# Side-chain replacements in a minibinder against a bacterial BolA family transcriptional regulator

Target sequence: MTTAERIETILKERLHPAHLELRDESDRHKGHPGAASGGGHFNIFIVSAAFEGRSVLEQHRMVNEALRDLFGPDIHALALKTVPLSQWSSHSDAGPR

Starting 90-residue minibinder: QEERRRLSPEDIYQVNLYANDRIAAFLFSDEPPNEENERRYARRVFEFLKRSMGLSDEFLEEIREIIRFQFRSFMEELEEEEEEEEELLQ

Modelled complex:
Amino acid sequence: MTTAERIETILKERLHPAHLELRDESDRHKGHPGAASGGGHFNIFIVSAAFEGRSVLEQHRMVNEALRDLFGPDIHALALKTVPLSQWSSHSDAGPR
Amino acid sequence: QEERRRLSPEDIYQVNLYANDRIAAFLFSDEPPNEENERRYARRVFEFLKRSMGLSDEFLEEIREIIRFQFRSFMEELEEEEEEEEELLQ
């Protein structure tokens, strides 16, 4: 099971995302000192109702805590974009109401 | 030669958490995000983390690499959102 698959499984079980995008960008950082630890570079975009009413730091903490055991050996750098479900609809700004 | 210690898993976790938070706070500042500010911003975030976590200077490049990765990812998302809005004009 790849690190990307582990991340996806954990986030689906813990945060029940309405939308989840995961990019493994580790090849762009191959050869730097962090690679010796084995950790990769990941970009995550995640939408969840669990983020409602929470600050951005709290939303990031929820993701990082879910993945805590992966930091170091599996994840070296993680870039996050978290969105509460109520804020994600691409048509919510265009519609009357 | 061989004295290169690695950030602990806990340090890596904390660096990632707090750097993402500082990038979000940067969005609400008066400073524009651009490439010239990237290095200065990364240094400021690093100095904050070093003071808060007691990290030594030997980890400077590893932490800067993490911060730059996060900052670049954020800048790419912001540029994509602005382009979509302008193209749609809706």
């Amino acid at each position: 099971m790849t690190t990307a698959e582990r991340i996806e499984t954990i986030l689906k079980e813990r945060l029940h995302p309405a939308h989840l995008e995961l990019r493994d960008e580790s090849d762009r950082h191959k050869g730097h000192p962090g690679a010796a630890s084995g950790g990769g570079h990941f970009n995550i975009f995640i939408v969840s109702a669990a983020f409602e009413g929470r600050s951005v730091l709290e939303q990031h903490r929820m993701v990082n805590e879910a993945l805590r055991d992966l930091f170091g050996p599996d994840i070296h750098a993680l870039a996050l974009k978290t969105v509460p479900l109520s804020q994600w609809s691409s048509h919510s700004d265009a519609g009357p109401r | 030669q061989e004295e290169r210690r690695r950030l602990s898993p806990e340090d890596i976790y904390q660096v990632n958490l707090y750097a993402n938070d500082r990038i979000a706070a940067f969005l609400f500042s008066d400073e524009p995000p651009n490439e010239e500010n990237e290095r200065r911003y990364a240094r400021r975030v690093f100095e904050f983390l070093k003071r808060s976590m007691g990290l030594s200077d030997e980890f400077l490049e590893e932490i800067r690499e993490i911060i730059r990765f996060q900052f670049r990812s954020f800048m790419e998302e912001l540029e994509e959102e602005e382009e979509e809005e302008e193209e749609l004009l809706q």

The site combines a helical face of the target (Val56 to Arg68), a loop (Phe71 to His76) and a sheet that includes the strand from Ala77 to Lys81. Binder helix 1 lies along the helical face and loop, while helix 3 covers the sheet. All structures and outcomes here are computed, and none is confirmed by experiment.

Each candidate is compared with its parent, the best design so far, which stays in place unless a change is stated. Replacements are always in the binder.

## The sheet and the adjoining helical face

Glu65Ala removes a helix 3 side chain that hydrogen-bonds to target His41. Predicted binding is essentially unchanged. Alanine makes no lasting contact, which suggests that this bond contributes little.

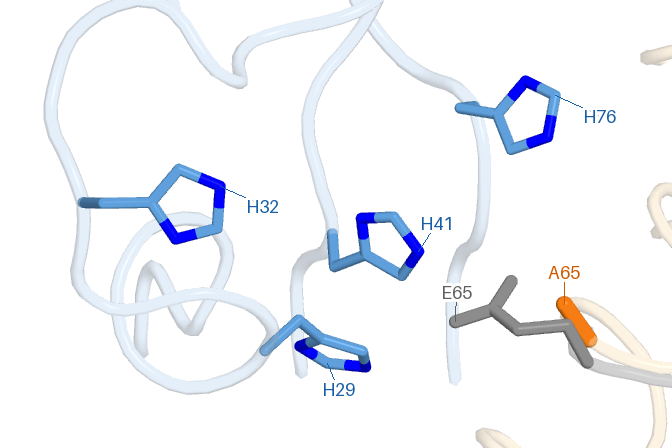
Glu65Ala, with the old side chain in gray, the new one in orange and target His29, His32, His41 and His76 in blue. The close-ups each come from a single predicted structure, whose polar contacts are dashed; only those that persist from model to model count as bonds in the text.

Pro9Lys + Asn16Ser + Leu17Phe alters helix 1. Pro9 grazes the target loop, Asn16 rests on target Phe71 and hydrogen-bonds to the backbone of His76 and Leu78, and Leu17 lies against target Arg61 and Asn64. The candidate ranks far worse. It cannot be placed reliably on the target, so loss of the backbone bonds is only one possible cause.

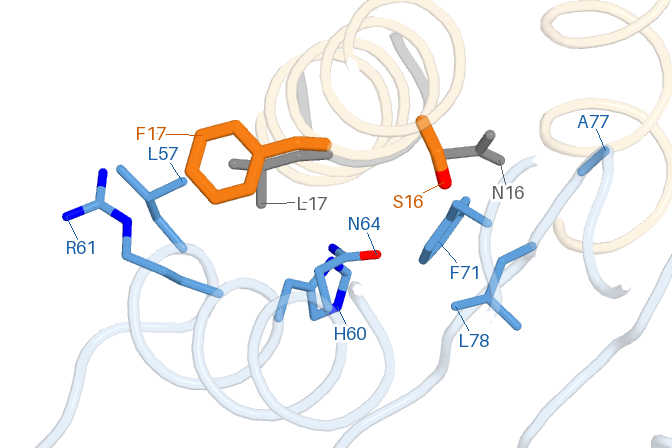
Asn16Ser and Leu17Phe near target Arg61, Asn64, Phe71 and Leu78.

Glu77Gln neutralizes a helix 3 residue lying against target Lys81. This candidate is predicted to bind more tightly and becomes the parent. Gln77 keeps the contact, binder Ser73 gains a hydrogen bond to target Asn43, and binder Asn20 switches its bond from the target's Leu78 backbone to His60. Removing an acid beside a lysine is not obviously helpful, so the gain may come from these indirect adjustments.

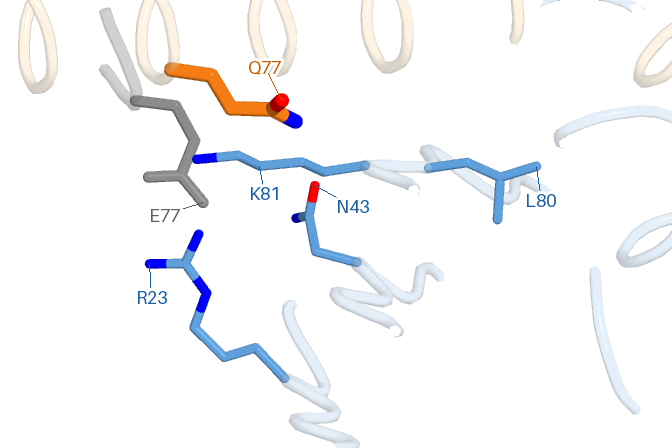
Glu77Gln with target Arg23, Asn43, Leu80 and Lys81.

Ala24Asn enlarges a helix 1 residue that just reaches target Leu57. The candidate ranks level with the parent. Asn24 contacts Leu57 and hydrogen-bonds to target His60, but the cost of taking an amide out of water may cancel the benefit.

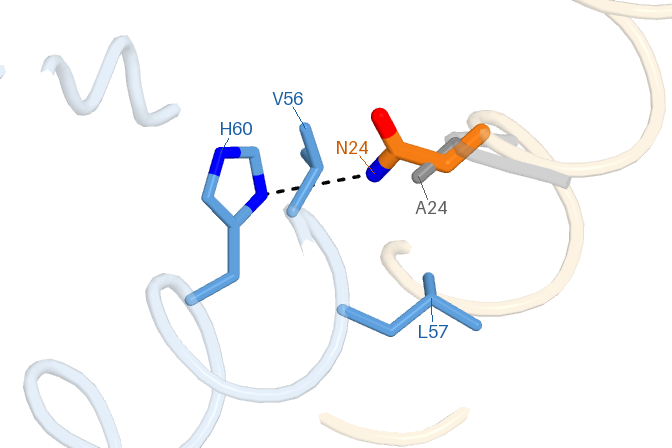
Ala24Asn beside target Val56, Leu57 and His60.

Asn20Ser + Gln77Glu + Glu84Gly changes residues that respectively bond and pack with target His60, rest on target Lys81 and graze target Arg97. Predicted binding is reduced. Ser20 keeps the hydrogen bond without the packing, and Glu77 hardly reaches the lysine. Undoing Glu77Gln probably contributes, although the shorter serine and a helix-weakening glycine may also matter.

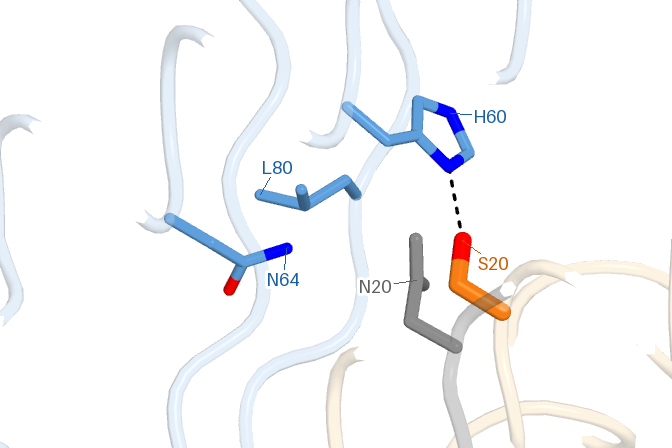
Asn20Ser with target His60, Asn64 and Leu80.

## The loop and the strand edge

In Pro9Asn + Phe74Tyr + Glu83Ala, the original proline brushes target Phe71 and Gly72, while the two helix 3 residues have no stable target partner. Predicted binding stays about the same. Asn9 only skims the loop and the others remain out of contact, consistent with tolerant peripheral positions.

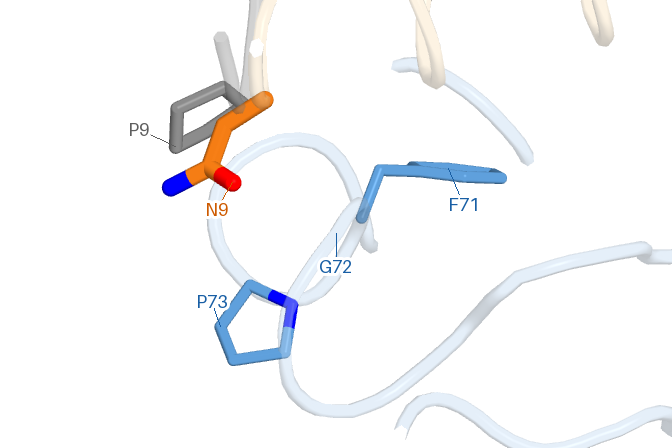
Pro9Asn next to target Phe71, Gly72 and Pro73.

Gln70Tyr + Glu81Gln + Leu88Glu lies in helix 3, where Gln70 hydrogen-bonds to the target's Leu78 backbone, Glu81 forms a salt bridge with target Lys81, and Leu88 has no partner. The candidate underperforms in silico by a wide margin. Both polar links vanish, Tyr70 makes only glancing contacts, and binder Phe69 loses target Glu25. Either broken link could explain the decline.

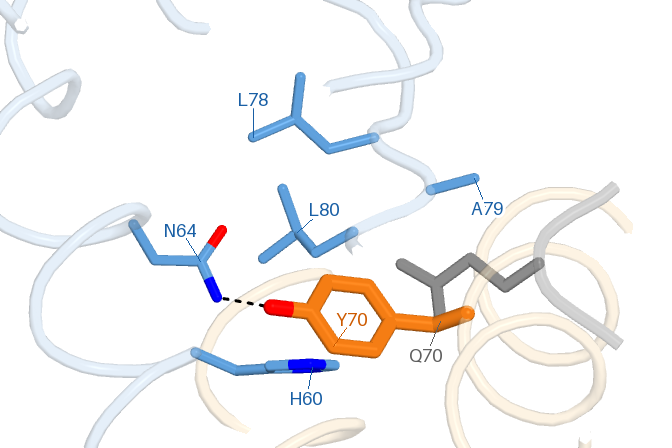
Gln70Tyr near target His60, Leu78, Ala79 and Leu80.

Asn16Phe replaces the amide that lies against target Phe71 and bonds to the backbone of His76 and Leu78. The candidate is predicted to bind far more weakly. Phe16 contacts target Asn64 and Phe71, but the binder shifts and its Gln70 also loses the bond to target Leu78. A phenyl ring cannot supply the amide's hydrogen bonds, and new contacts from binder Ser73 and Phe74 apparently do not compensate.

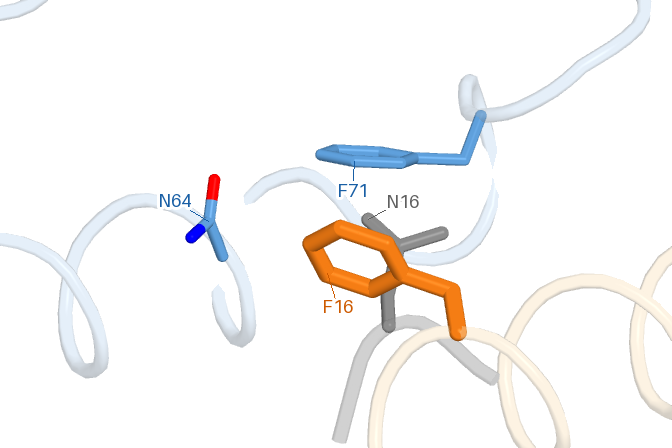
Asn16Phe with target Asn64 and Phe71, the old binder overlaid on the new pose.

## The Leu57 and Phe71 patches

Ala24Val + Glu80Arg + Glu87Arg changes the alanine that grazes target Leu57 and two helix 3 glutamates without stable target contacts. The candidate outperforms the parent in silico, and all three replacements are carried forward. Val24 nestles against target Val56 and Leu57, Arg80 sits near the like-charged target Arg23, and Arg87 has no partner. Hydrophobic packing by valine is the likeliest benefit, given that polar asparagine brings none here, but no candidate isolates it.

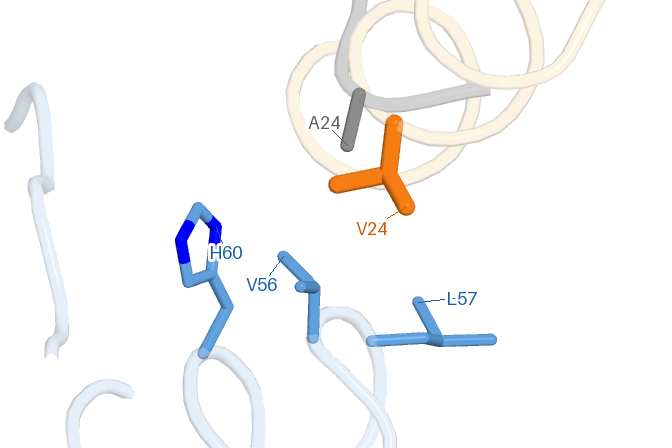
Ala24Val beside target Val56, Leu57 and His60.

Asp21Ala trims a helix 1 residue that, in this parent, lies against target Leu57 and forms a salt bridge with Arg61. The candidate ranks worse. Alanine scarcely reaches the leucine and cannot pair with the arginine, so lost charge pairing and packing are the probable causes.

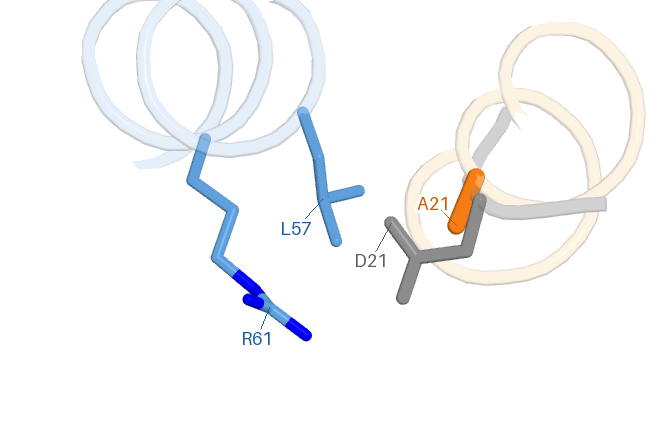
Asp21Ala with target Leu57 and Arg61.

Ile12Thr + Glu38Ala + Glu79Arg spans all three binder helices. Ile12 covers target Phe71, Gly72 and His76, whereas neither glutamate holds a target contact. Predicted binding is greatly reduced, and no reliable bound arrangement emerges. A smaller, polar threonine may cover the loop poorly, although effects of the other replacements on the binder's fold cannot be excluded.

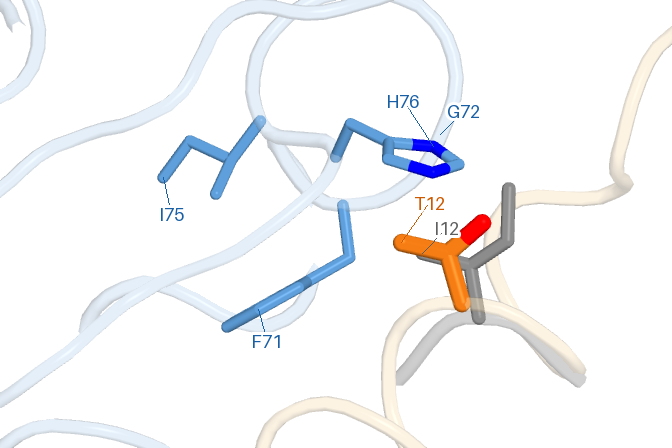
Ile12Thr, overlaid on the parent's pose, with target Phe71, Gly72, Ile75 and His76.

Tyr13Gln + Val24Asn + Glu76Trp replaces a ring resting on target Asn64, Arg68 and Phe71, the valine on target Val56 and Leu57, and an acid paired with target Arg28. The candidate underperforms in silico. Gln13 keeps its neighbors and adds hydrogen bonds to target Asn64, but Asn24 leaves the hydrophobic patch and Trp76 trades the salt bridge for contact with target Arg23. Binder Glu10 also loses its salt bridge to target Arg68, and binder Ile12 loses part of the loop. Together these losses plausibly outweigh the new contacts.

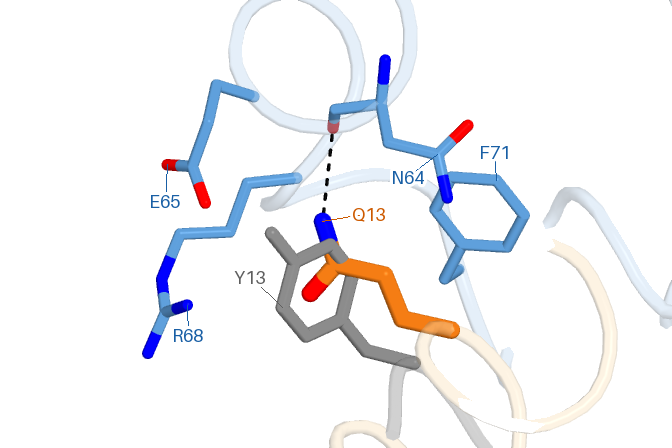
Tyr13Gln among target Asn64, Glu65, Arg68 and Phe71.

Pro9Lys + Tyr13Asp + Asn16Ala changes the proline now resting on target Pro73, the tyrosine on target Asn64, Arg68 and Phe71, and the asparagine bonded to the target backbone. The candidate ranks far below the parent, and its position on the target is uncertain. Removing aromatic packing and backbone bonds together is a likely cause, though Lys9 is never tested alone.

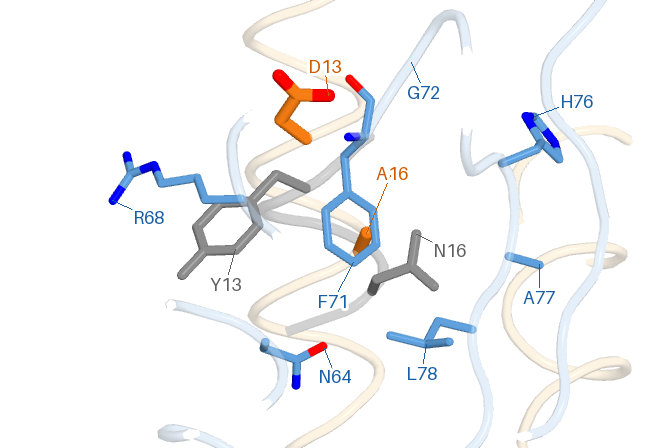
Tyr13Asp and Asn16Ala, overlaid on the parent's pose, with target Asn64, Arg68, Phe71, His76 and Leu78.

## Around target His60 and His76

Asn20Arg replaces the helix 1 amide that both touches and hydrogen-bonds to target His60. Predicted binding is sharply reduced. Arg20 retains the packing but not the bond, and its long, positive side chain may be poorly suited to a face that also carries target Arg61.

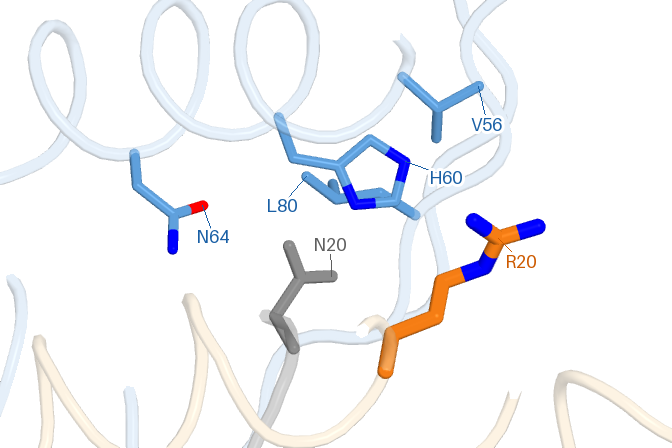
Asn20Arg with target Val56, His60, Asn64 and Leu80.

Glu62Leu + Ser73Ala + Arg80His alters helix 3. Glu62 contacts target His76 through packing and a backbone hydrogen bond, Ser73 bonds to target Asn43, and Arg80 lies near target Arg23. The candidate is predicted to bind more weakly. Leu62 still touches the histidine, but both hydrogen bonds disappear and His80 has no stable partner. The lost bonds may cost more than any relief of charge repulsion returns.

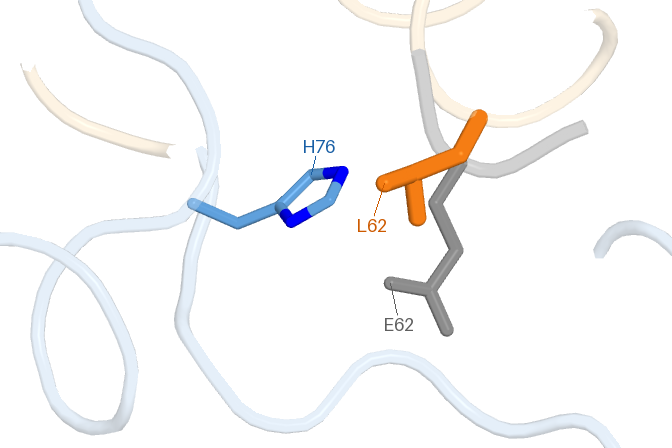
Glu62Leu beside target His76.

Asn16Tyr exchanges the amide that contacts target Phe71 and the backbone of His76 and Leu78 for a phenol. The candidate ranks worse. Tyr16 lies against target Asn64, Phe71 and Leu78 and hydrogen-bonds to Asn64, but the backbone bonds are gone and binder Ile12 loses target Phe71 and Gly72. The new bond may explain why the penalty is milder than for phenylalanine, although the parents differ.

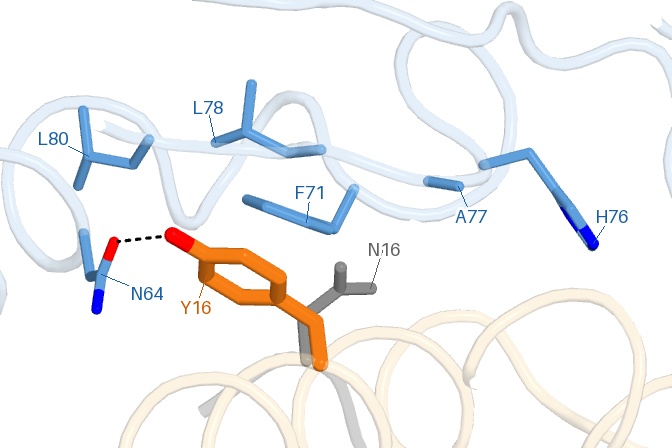
Asn16Tyr with target Asn64, Phe71, His76 and Leu78.

## The whole interface

The best design carries Ala24Val + Glu77Gln + Glu80Arg + Glu87Arg. It ranks far better than the starting design, and its interface is predicted with confidence.

Final sequence: QEERRRLSPEDIYQVNLYANDRIVAFLFSDEPPNEENERRYARRVFEFLKRSMGLSDEFLEEIREIIRFQFRSFMEQLEREEEEEERLLQ

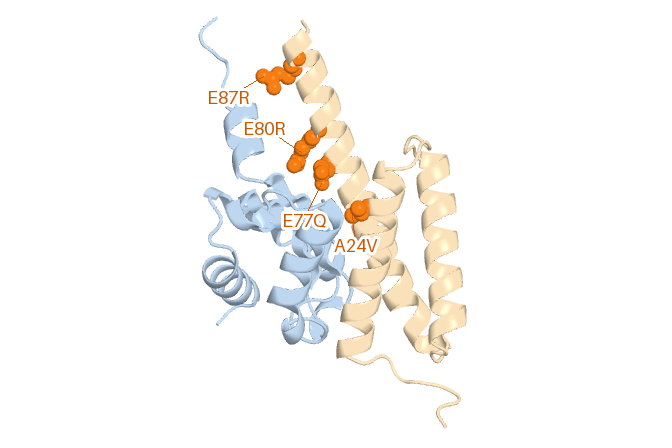
The final complex, with the target in pale blue, the binder in pale orange and side chains that differ from the start as orange spheres.

The predictions favor a binder with amides at the center of the interface: Asn16 and probably Gln70 for the target backbone around Leu78, and Asn20 for target His60. Nonpolar and aromatic side chains surround them, with binder Ile12 and Tyr13 at target Phe71 and binder Val24 at target Val56 and Leu57. Binder Phe69 spans the sheet, although its role is untested.

Toward the rim, the predictions favor binder Asp21 opposite target Arg61 and a neutral glutamine at binder position 77. Combined replacements give weaker support for keeping the binder's Ser73 hydrogen bond and the salt bridges of its Glu10, Glu76 and Glu81. The clearest changes to avoid are aromatic rings at binder position 16, arginine at 20 and alanine at 21. Designs that put polar residues in place of binder Ile12 or Tyr13, or a bulky ring at 70, are also disfavored, though only as part of combinations.